Target: a DUF393 domain-containing protein from Actinomycetota, possibly a single domain of it.

Target sequence: MTSHTKTVVLLDAECTLCNKFAVFIYPRLHTDSSLQFFGLASETGVELISHLPEDLKKIDSMYLLIDGVPYVRSTAIIKCLQLMKLPYRIIGSLIYLIPKQLRDVLYDFVARKRKSIFGTTDSCIFLSFNKNGDSSTC

Starting nanobody (VHH), numbered sequentially along the chain: QVQLVESGGGLVRTGGSLRLSCAASGSINDYFFFKWYRQAPGLQREWIATITPGGGVFYASSVEGRFTGSRENEETVYLYLNNLEPEDTAVYYCEVVDFEEDEHYWGQGTQVTVSS

Modelled complex:
Amino acid sequence: MTSHTKTVVLLDAECTLCNKFAVFIYPRLHTDSSLQFFGLASETGVELISHLPEDLKKIDSMYLLIDGVPYVRSTAIIKCLQLMKLPYRIIGSLIYLIPKQLRDVLYDFVARKRKSIFGTTDSCIFLSFNKNGDSSTC
Amino acid sequence: QVQLVESGGGLVRTGGSLRLSCAASGSINDYFFFKWYRQAPGLQREWIATITPGGGVFYASSVEGRFTGSRENEETVYLYLNNLEPEDTAVYYCEVVDFEEDEHYWGQGTQVTVSS
């Protein structure tokens, strides 16, 4: 067990787009980056979210937790990109220059339509990413 | 706009205990996450704990079970250091994070020295 913090992504495990996002990021992580994936409805996901402010729990979004500090919507995407290899780290930093309000509007539109456009899945790909993945992952 | 003052550091013998506090002042809101770090001489700063607005606490594995974080109110948090060892000697820092604006504020630190 490491003495350093862990960075955790919480995603909708039944959402095909969310699973594709995880598949895109995981193999492209920078070698110095550590990132774990859990489902929003998983045992671990529910526990982590229980510590957050109530207003944040109501947001229909992925969550990125860095040392227990939550990030949502477009900011979560950007910070995930910044954990990746080049050129994705640079792309993330450039997208950060876009005003948060605009980025979040686009994020919310995609999030609202994600299941109707990309469908749903029963498969939780997150298990293959974590060393000790189990049913609490999904 | 936010000022942080750490206190409670000092010299203590191995096996002893201390209570550190971090007090924030200025433009305070309900969404501040408080983080504790430490930095031993010649080493990189190490994250220790995060205290959420609701009083939940996340710990680094290196200190879990020995250190306890708590939140008194929106402005003040504590870090209880128990069963201290010489390896815990460091300057302990408090950071406040406004997650909505991704803003970070730091204190100047408080020294903790653990003697054999």
């Amino acid at each position: 067990m490491t003495s350093h913090t862990k960075t955790v992504v919480l995603l909708d495990a039944e959402c095909t787009l969310c699973n594709k996002f995880a598949v895109f990021i995981y193999p492209r992580l920078h070698t110095d980056s550590s990132l774990q994936f859990f489902g929003l409805a998983s045992e671990t996901g529910v526990e982590l979210i229980s510590h957050l402010p109530e207003d944040l729990k109501k947001i229909d979004s992925m969550y990125l937790l860095i040392d227990g500090v939550p990030y949502v919507r477009s900011t979560a995407i950007i910070k995930c990109l910044q954990l990746m290899k080049l050129p994705y780290r640079i792309i993330g930093s450039l997208i950060y220059l876009i005003p948060k309000q605009l980025r979040d509007v686009l994020y919310d539109f995609v999030a609202r339509k994600r299941k109707s456009i990309f469908g749903t899945t029963d498969s939780c790909i997150f298990l293959s990413f974590n060393k000790n993945g189990d049913s609490s992952t999904c | 706009q936010v000022q942080l003052v750490e206190s409670g550091g000092g010299l203590v013998r191995t096996g002893g205990s201390l209570r550190l506090s971090c007090a924030a002042s200025g433009s305070i809101n309900d969404y501040f996450f408080f983080k504790w770090y430490r930095q031993a001489p010649g080493l990189q700063r190490e994250w220790i704990a995060t205290i959420t607005p609701g009083g939940g606490v996340f710990y680094a594995s290196s200190v879990e079970g020995r250190f306890t974080g708590s939140r008194e109110n929106e402005e003040t948090v504590y870090l209880y250091l128990n069963n201290l060892e010489p390896e815990d000697t460091a300057v302990y820092y408090c950071e406040v994070v406004d997650f909505e604006e991704d803003e970070h504020y730091w204190g100047q630190g408080t020294q903790v020295t653990v003697s054999s």

All structures here are computed, and each effect rests on a prediction model's scoring of the interface, not on measurement.

## Design 1

Q: What does F33W+T52S, in CDR1 and CDR2, do to the starting nanobody?

A: It is predicted to diminish binding sharply. The binder's Phe33 packs against the target's Pro53, Val69 and Pro70, while its Thr52 only grazes the target's His51. The mutant cannot be placed reliably, so its contacts are unknown. Tryptophan may be too bulky for this nonpolar patch, but the two mutations cannot be judged separately. The starting sequence remains the baseline.

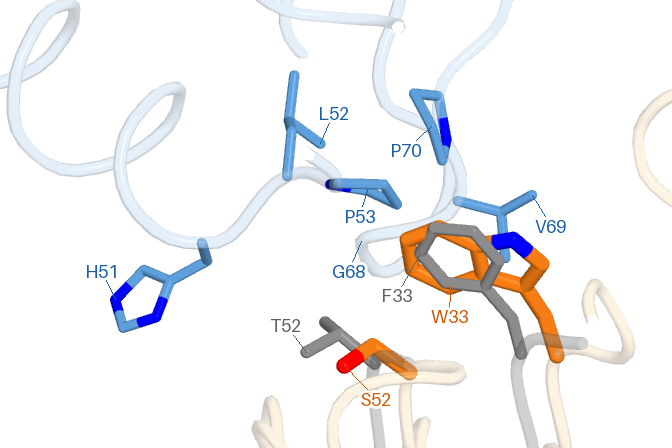
F33W+T52S near the target's His51, Pro53, Val69 and Pro70, with old side chains in gray, new ones in orange and target residues in blue. Throughout, dashed lines are the polar contacts of just the one model drawn; the text counts only contacts that most of the models share.

## Design 2

Q: How does G56K, in CDR2, compare with the baseline?

A: It is superior by the score. Glycine has no side chain and hardly reaches the target's His51, whereas lysine packs against it, and that added contact probably explains the gain. Elsewhere, the binder's Phe99 picks up the target's Pro70, its Phe58 leaves His51, and the two chains' Pro53 residues part. G56K is carried forward.

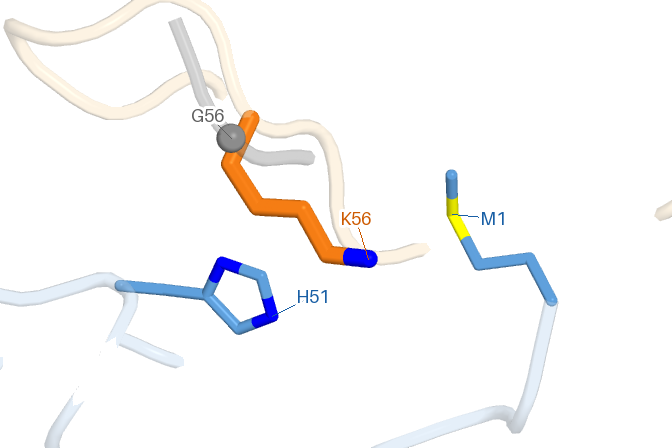
G56K with the target's Met1 and His51.

## Design 3

Q: What follows from shortening an acidic side chain in CDR3 with E101D?

A: The modelled interface deteriorates. The binder's Glu101 has no consistent partner on the target, and aspartate only brushes the target's Tyr96. These contacts do not explain the loss. Glu101 stays.

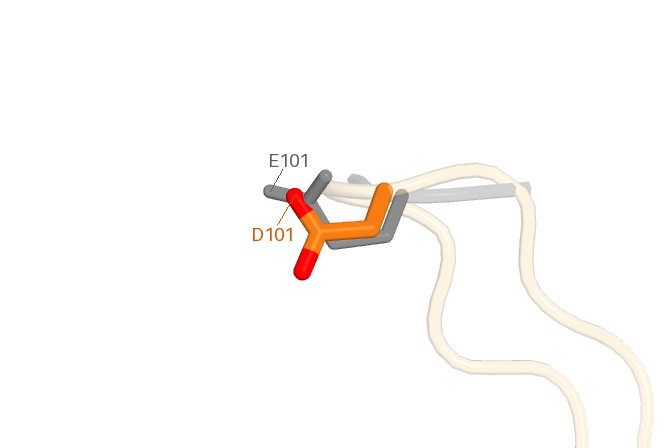
E101D, with no target residue near enough to be drawn.

## Design 4

Q: How does the binder fare with F33M?

A: It is expected to be a much weaker binder. Phenylalanine's packing on the target's Pro53, Val69 and Pro70 gives way to a complex with no dependable arrangement. Methionine is also hydrophobic, but it is flexible and has no flat face. Aromatic rings stack well on prolines, so this patch may need a ring. The baseline keeps Phe33.

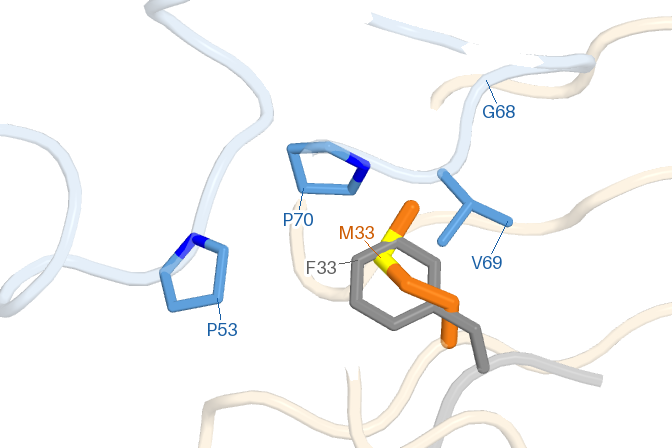
F33M beside the target's Pro53, Gly68, Val69 and Pro70.

## Design 5

Q: What is the effect of V57L+H104N, in CDR2 and CDR3?

A: The pair is computed to be highly unfavorable. In the baseline, the binder's Val57 makes no lasting target contact and its His104 just skims the target's Tyr71. The mutant has no trustworthy placement. Such sparse contacts cannot account for so large a drop, and either mutation could be responsible. Neither is kept.

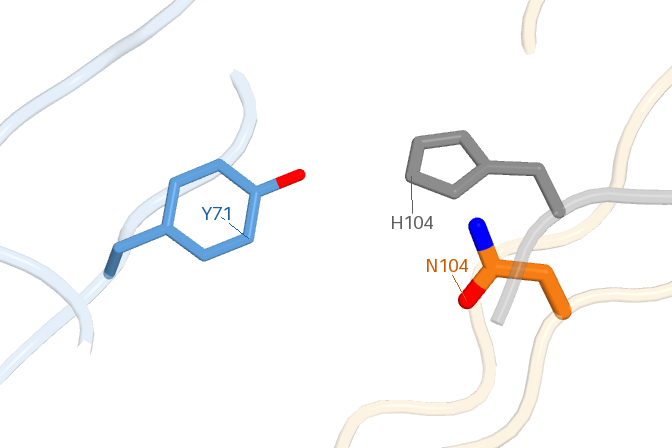
H104N next to the target's Tyr71.

## Design 6

Q: What happens when F58Y adds a hydroxyl to a CDR2 ring?

A: The modelled interface improves. The binder's Phe58 packs on the target's Leu48 and Gly68, while tyrosine retains only Gly68. The binder's Tyr31 also loses its hydrogen bond to the target's Asp55. A more polar ring may suit this position beside a target loop, but no new contact explains the gain. F58Y joins G56K in the baseline.

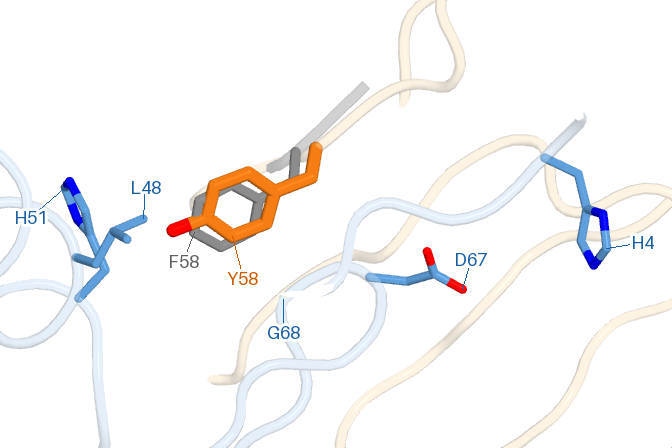
F58Y among the target's His4, Leu48, His51, Asp67 and Gly68.

## Design 7

Q: What comes of the same substitution in CDR1 and CDR3, F33Y+F99Y?

A: Together they are predicted to boost binding. The binder's Tyr33 preserves the packing on the target's Pro53, Val69 and Pro70 and adds Gly68. Its Tyr99 still lies against the target's Pro53, Leu56 and Pro70, but trades contact with Tyr71 for a hydrogen bond to Asp55. The binder's Lys35 now also packs on its salt-bridge partner, the target's Asp67.

Tyrosine keeps the flat ring while extending its reach, which plausibly suits both sites, though this design alone cannot divide the credit. Both mutations enter the baseline.

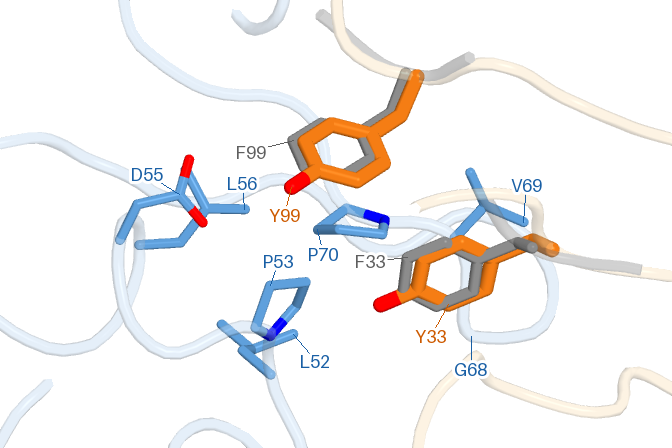
F33Y+F99Y with the target's Pro53, Asp55, Leu56, Gly68, Val69 and Pro70.

## Design 8

Q: Where does Y33L stand against the new baseline?

A: It is far inferior by the score. The binder's Tyr33 spans the target's Pro53, Gly68, Val69 and Pro70, and with leucine the model finds no convincing way to dock the nanobody. As with methionine, hydrophobicity alone seems unable to replace a broad ring. Tyr33 is retained.

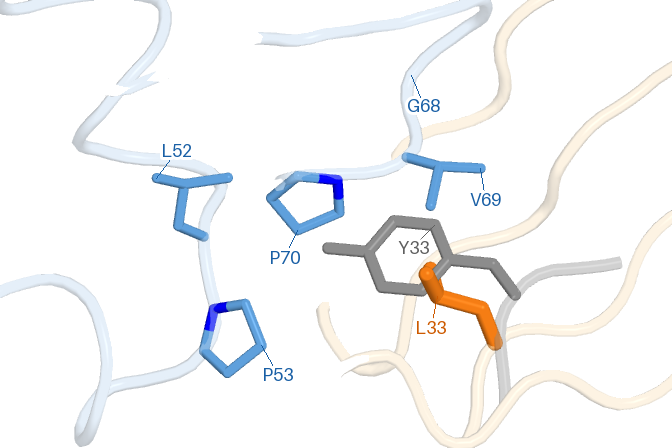
Y33L facing the target's Leu52, Pro53, Gly68, Val69 and Pro70.

## Design 9

Q: And what about Y33I?

A: Isoleucine is predicted to diminish binding greatly. The complex is again too uncertain to show what replaces tyrosine's packing on the target's Pro53 and Gly68 to Pro70. Isoleucine branches closer to the backbone than leucine, but both fare badly, which points to the missing ring as the likely cause. The baseline stands.

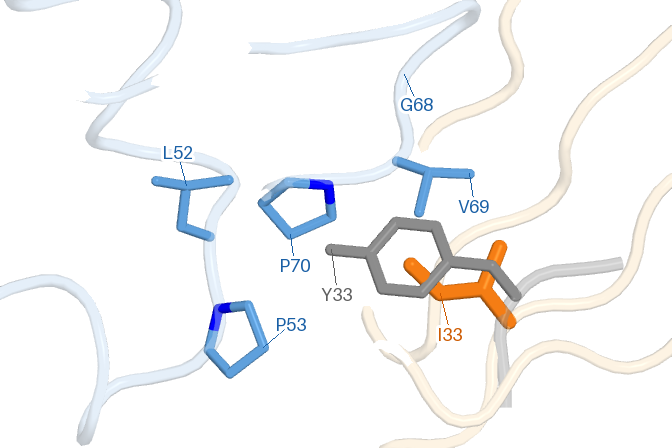
Y33I alongside the target's Leu52, Pro53, Gly68, Val69 and Pro70.

## Design 10

Q: What results when a CDR2 mutation is added, giving Y33I+T50V?

A: The modelled interface deteriorates severely. Besides removing the ring, this design alters the binder's Thr50, which packs on the target's Asp67 and hydrogen bonds to its backbone. Valine has threonine's shape without its hydroxyl. No reliable complex emerges, but Y33I alone already has that effect, so valine's own cost is unknown. Both are discarded.

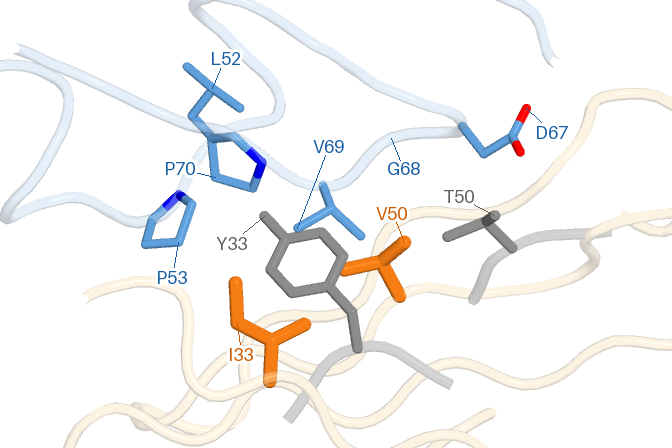
Y33I+T50V with the target's Pro53, Asp67, Gly68, Val69 and Pro70.

## Design 11

Q: What does T50I do by itself?

A: It is computed to be strongly unfavorable. The binder's Thr50 holds the backbone of the target's Asp67, and with isoleucine the nanobody has no well-defined position. The larger, nonpolar side chain cannot hydrogen bond and may also crowd this target loop. Thr50 stays.

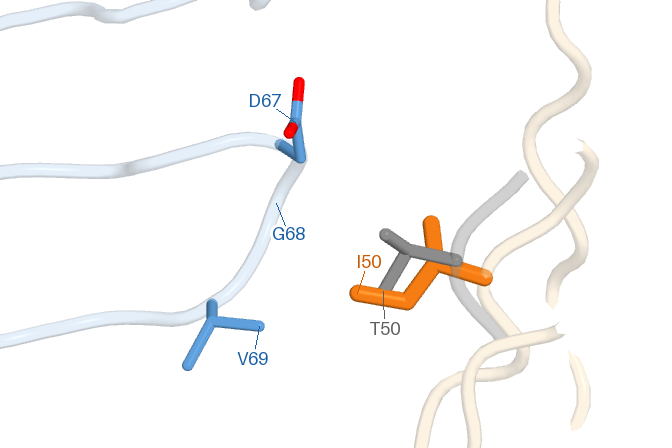
T50I near the target's Asp67, Gly68 and Val69.

## Design 12

Q: How does the CDR2 pair T50R+Y58F perform?

A: This design is expected to be a far weaker binder. The binder's Arg50 still hydrogen bonds to the backbone of the target's Asp67, but packs on Gly68 instead of Asp67. Its Phe58 rests on the target's His51, whereas Tyr58 rests on Gly68. The binder's Lys35 loses its salt bridge to Asp67 and its packing on both Asp67 and Val69.

In CDR3, Glu100 gains a salt bridge to the target's Lys100, and Asp102 packs on and hydrogen bonds to the target's Tyr71, evidently without making up the loss. A long, positive arginine may displace Lys35, but Y58F also undoes an earlier gain, so the blame is uncertain. The baseline is unchanged.

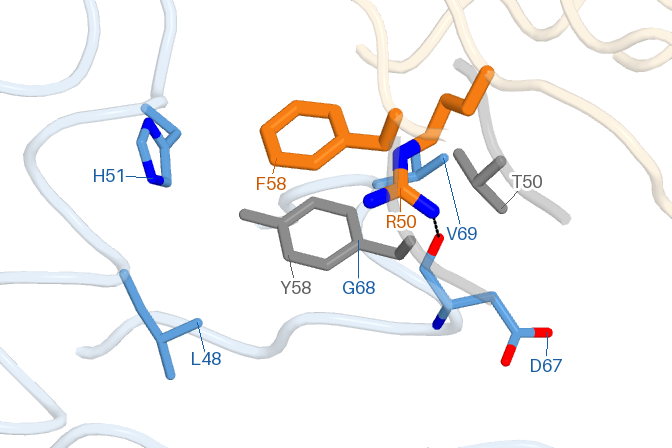
T50R+Y58F among the target's Leu48, His51, Asp67, Gly68 and Val69.

## Design 13

Q: What is the outcome of Y33T+Y59L, in CDR1 and CDR2?

A: By the score, it is inferior by a wide margin, and no credible complex is modelled. The binder's Tyr59 only grazes the target's Lys6, whereas its Tyr33 covers the patch around the target's Pro53 and Pro70. Small, polar threonine is the likelier culprit, given the other replacements at 33, although Y59L may contribute. Both tyrosines remain.

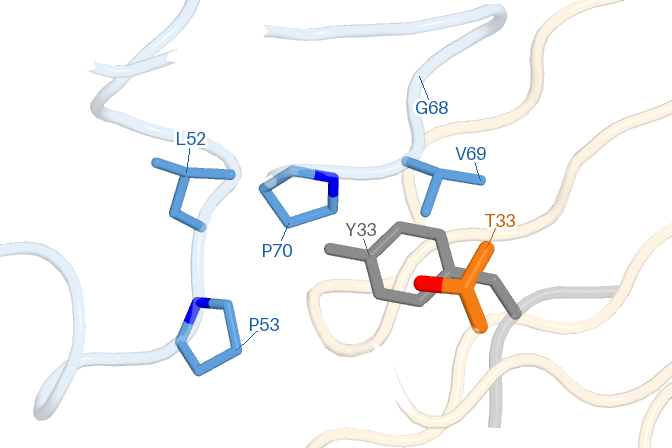
Y33T with the target's Leu52, Pro53, Gly68, Val69 and Pro70.

## Design 14

Q: What happens when K56F exchanges a charge for a ring?

A: The score is essentially unchanged. The binder's Phe56 packs on the target's His51, just as Lys56 does. This suggests that the advantage over glycine comes from having a side chain that reaches the histidine, with positive charge mattering little. The baseline keeps Lys56.

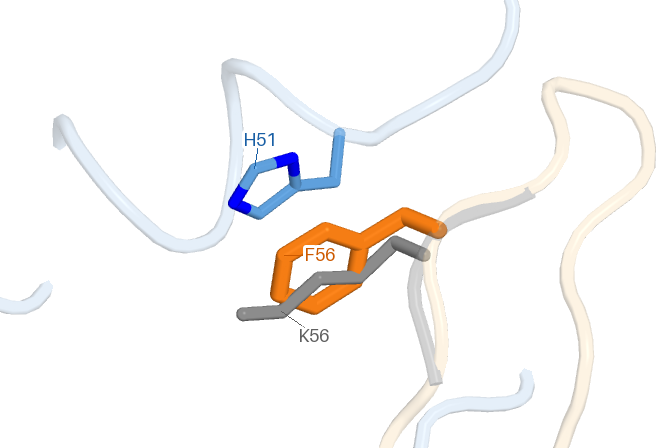
K56F against the target's His51.

## Design 15

Q: What does restoring phenylalanine with Y99F do?

A: It is computed to be roughly neutral. The binder's Phe99 keeps the packing on the target's Pro53, Leu56 and Pro70, loses the hydrogen bond to Asp55 and regains Tyr71. The binder's Tyr33 slips off the target's Pro53. The hydroxyl at 99 thus looks dispensable, and since F33Y is still present, that mutation probably supplies most of the gain in design 7. Tyr99 stays in the baseline.

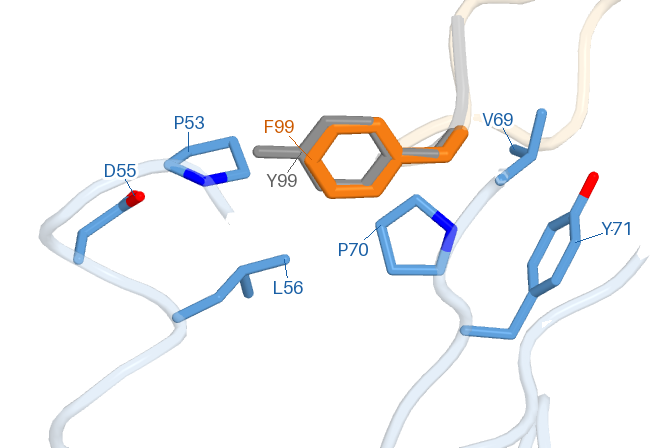
Y99F with the target's Pro53, Asp55, Leu56, Val69, Pro70 and Tyr71.

## Design 16

Q: How do the charge changes K35E+Y99R, in CDR1 and CDR3, play out?

A: They are predicted to diminish binding substantially. The binder's Glu35 still packs on the target's Val69, but lysine's salt bridge and packing with Asp67 are gone. The binder's Arg99 turns the hydrogen bond with the target's Asp55 into a salt bridge, keeps Leu56 and Pro70, and adds Tyr71. Both it and the binder's Tyr33 lose the target's Pro53.

The binder's Glu100 also pairs with the target's Lys100, and its Asp102 packs on the target's Tyr96. Putting an acid near Asp67 plausibly outweighs these gains, though losing the ring at 99 may matter too. Neither mutation is kept.

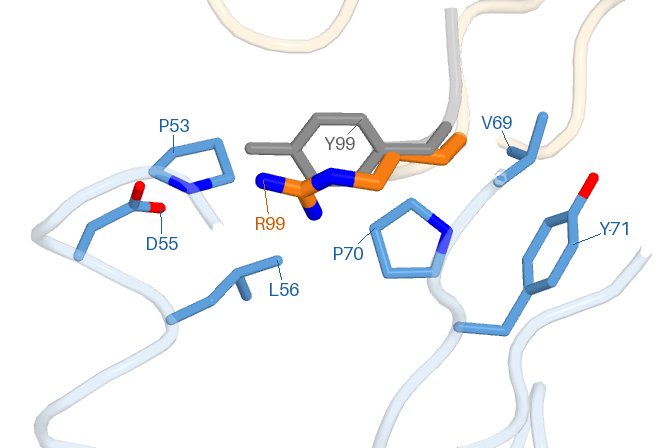
Y99R with the target's Pro53, Asp55, Leu56, Val69, Pro70 and Tyr71.

## What the predictions favor

The best design overall is design 7, carrying F33Y+G56K+F58Y+F99Y. It is far superior to the start by the score, although its predicted interface is only moderately confident.

Final sequence: QVQLVESGGGLVRTGGSLRLSCAASGSINDYFYFKWYRQAPGLQREWIATITPGGKVYYASSVEGRFTGSRENEETVYLYLNNLEPEDTAVYYCEVVDYEEDEHYWGQGTQVTVSS

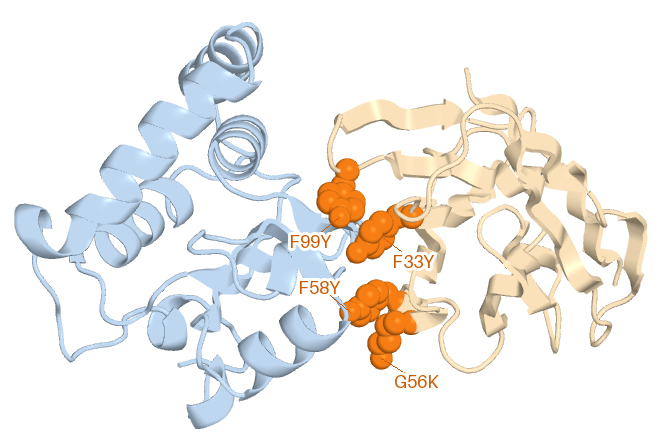
The final complex, with the target in pale blue, the binder in pale orange and side chains that differ from the start as orange spheres.

The predictions favor single aromatic rings over the target's patch of Pro53, Leu56, Val69 and Pro70. Binder position 33 does best with tyrosine and accepts phenylalanine, while 99 takes either. At the target's Asp67, they favor a positive Lys35 for the salt bridge and a small, polar Thr50 for the backbone hydrogen bond. Position 56 benefits from a side chain that reaches the target's His51, whether lysine or phenylalanine, and 58 prefers tyrosine beside the target's Gly68.

The binder's Trp47 on the target's Lys6 and Asp67, Val97 on Val69, and Asp102 with Lys79 and Tyr96 also support the modelled interface, though none is varied here. Neither is the binder's Glu100, which sits near the like-charged target Asp55.

The predictions argue against methionine, leucine or isoleucine at 33, isoleucine at 50 and aspartate at 101. With less certainty, because they appear only in pairs, they also disfavor tryptophan or threonine at 33, arginine at 50, K35E+Y99R and V57L+H104N. New salt bridges elsewhere do not rescue either design that loses the one between the binder's Lys35 and the target's Asp67.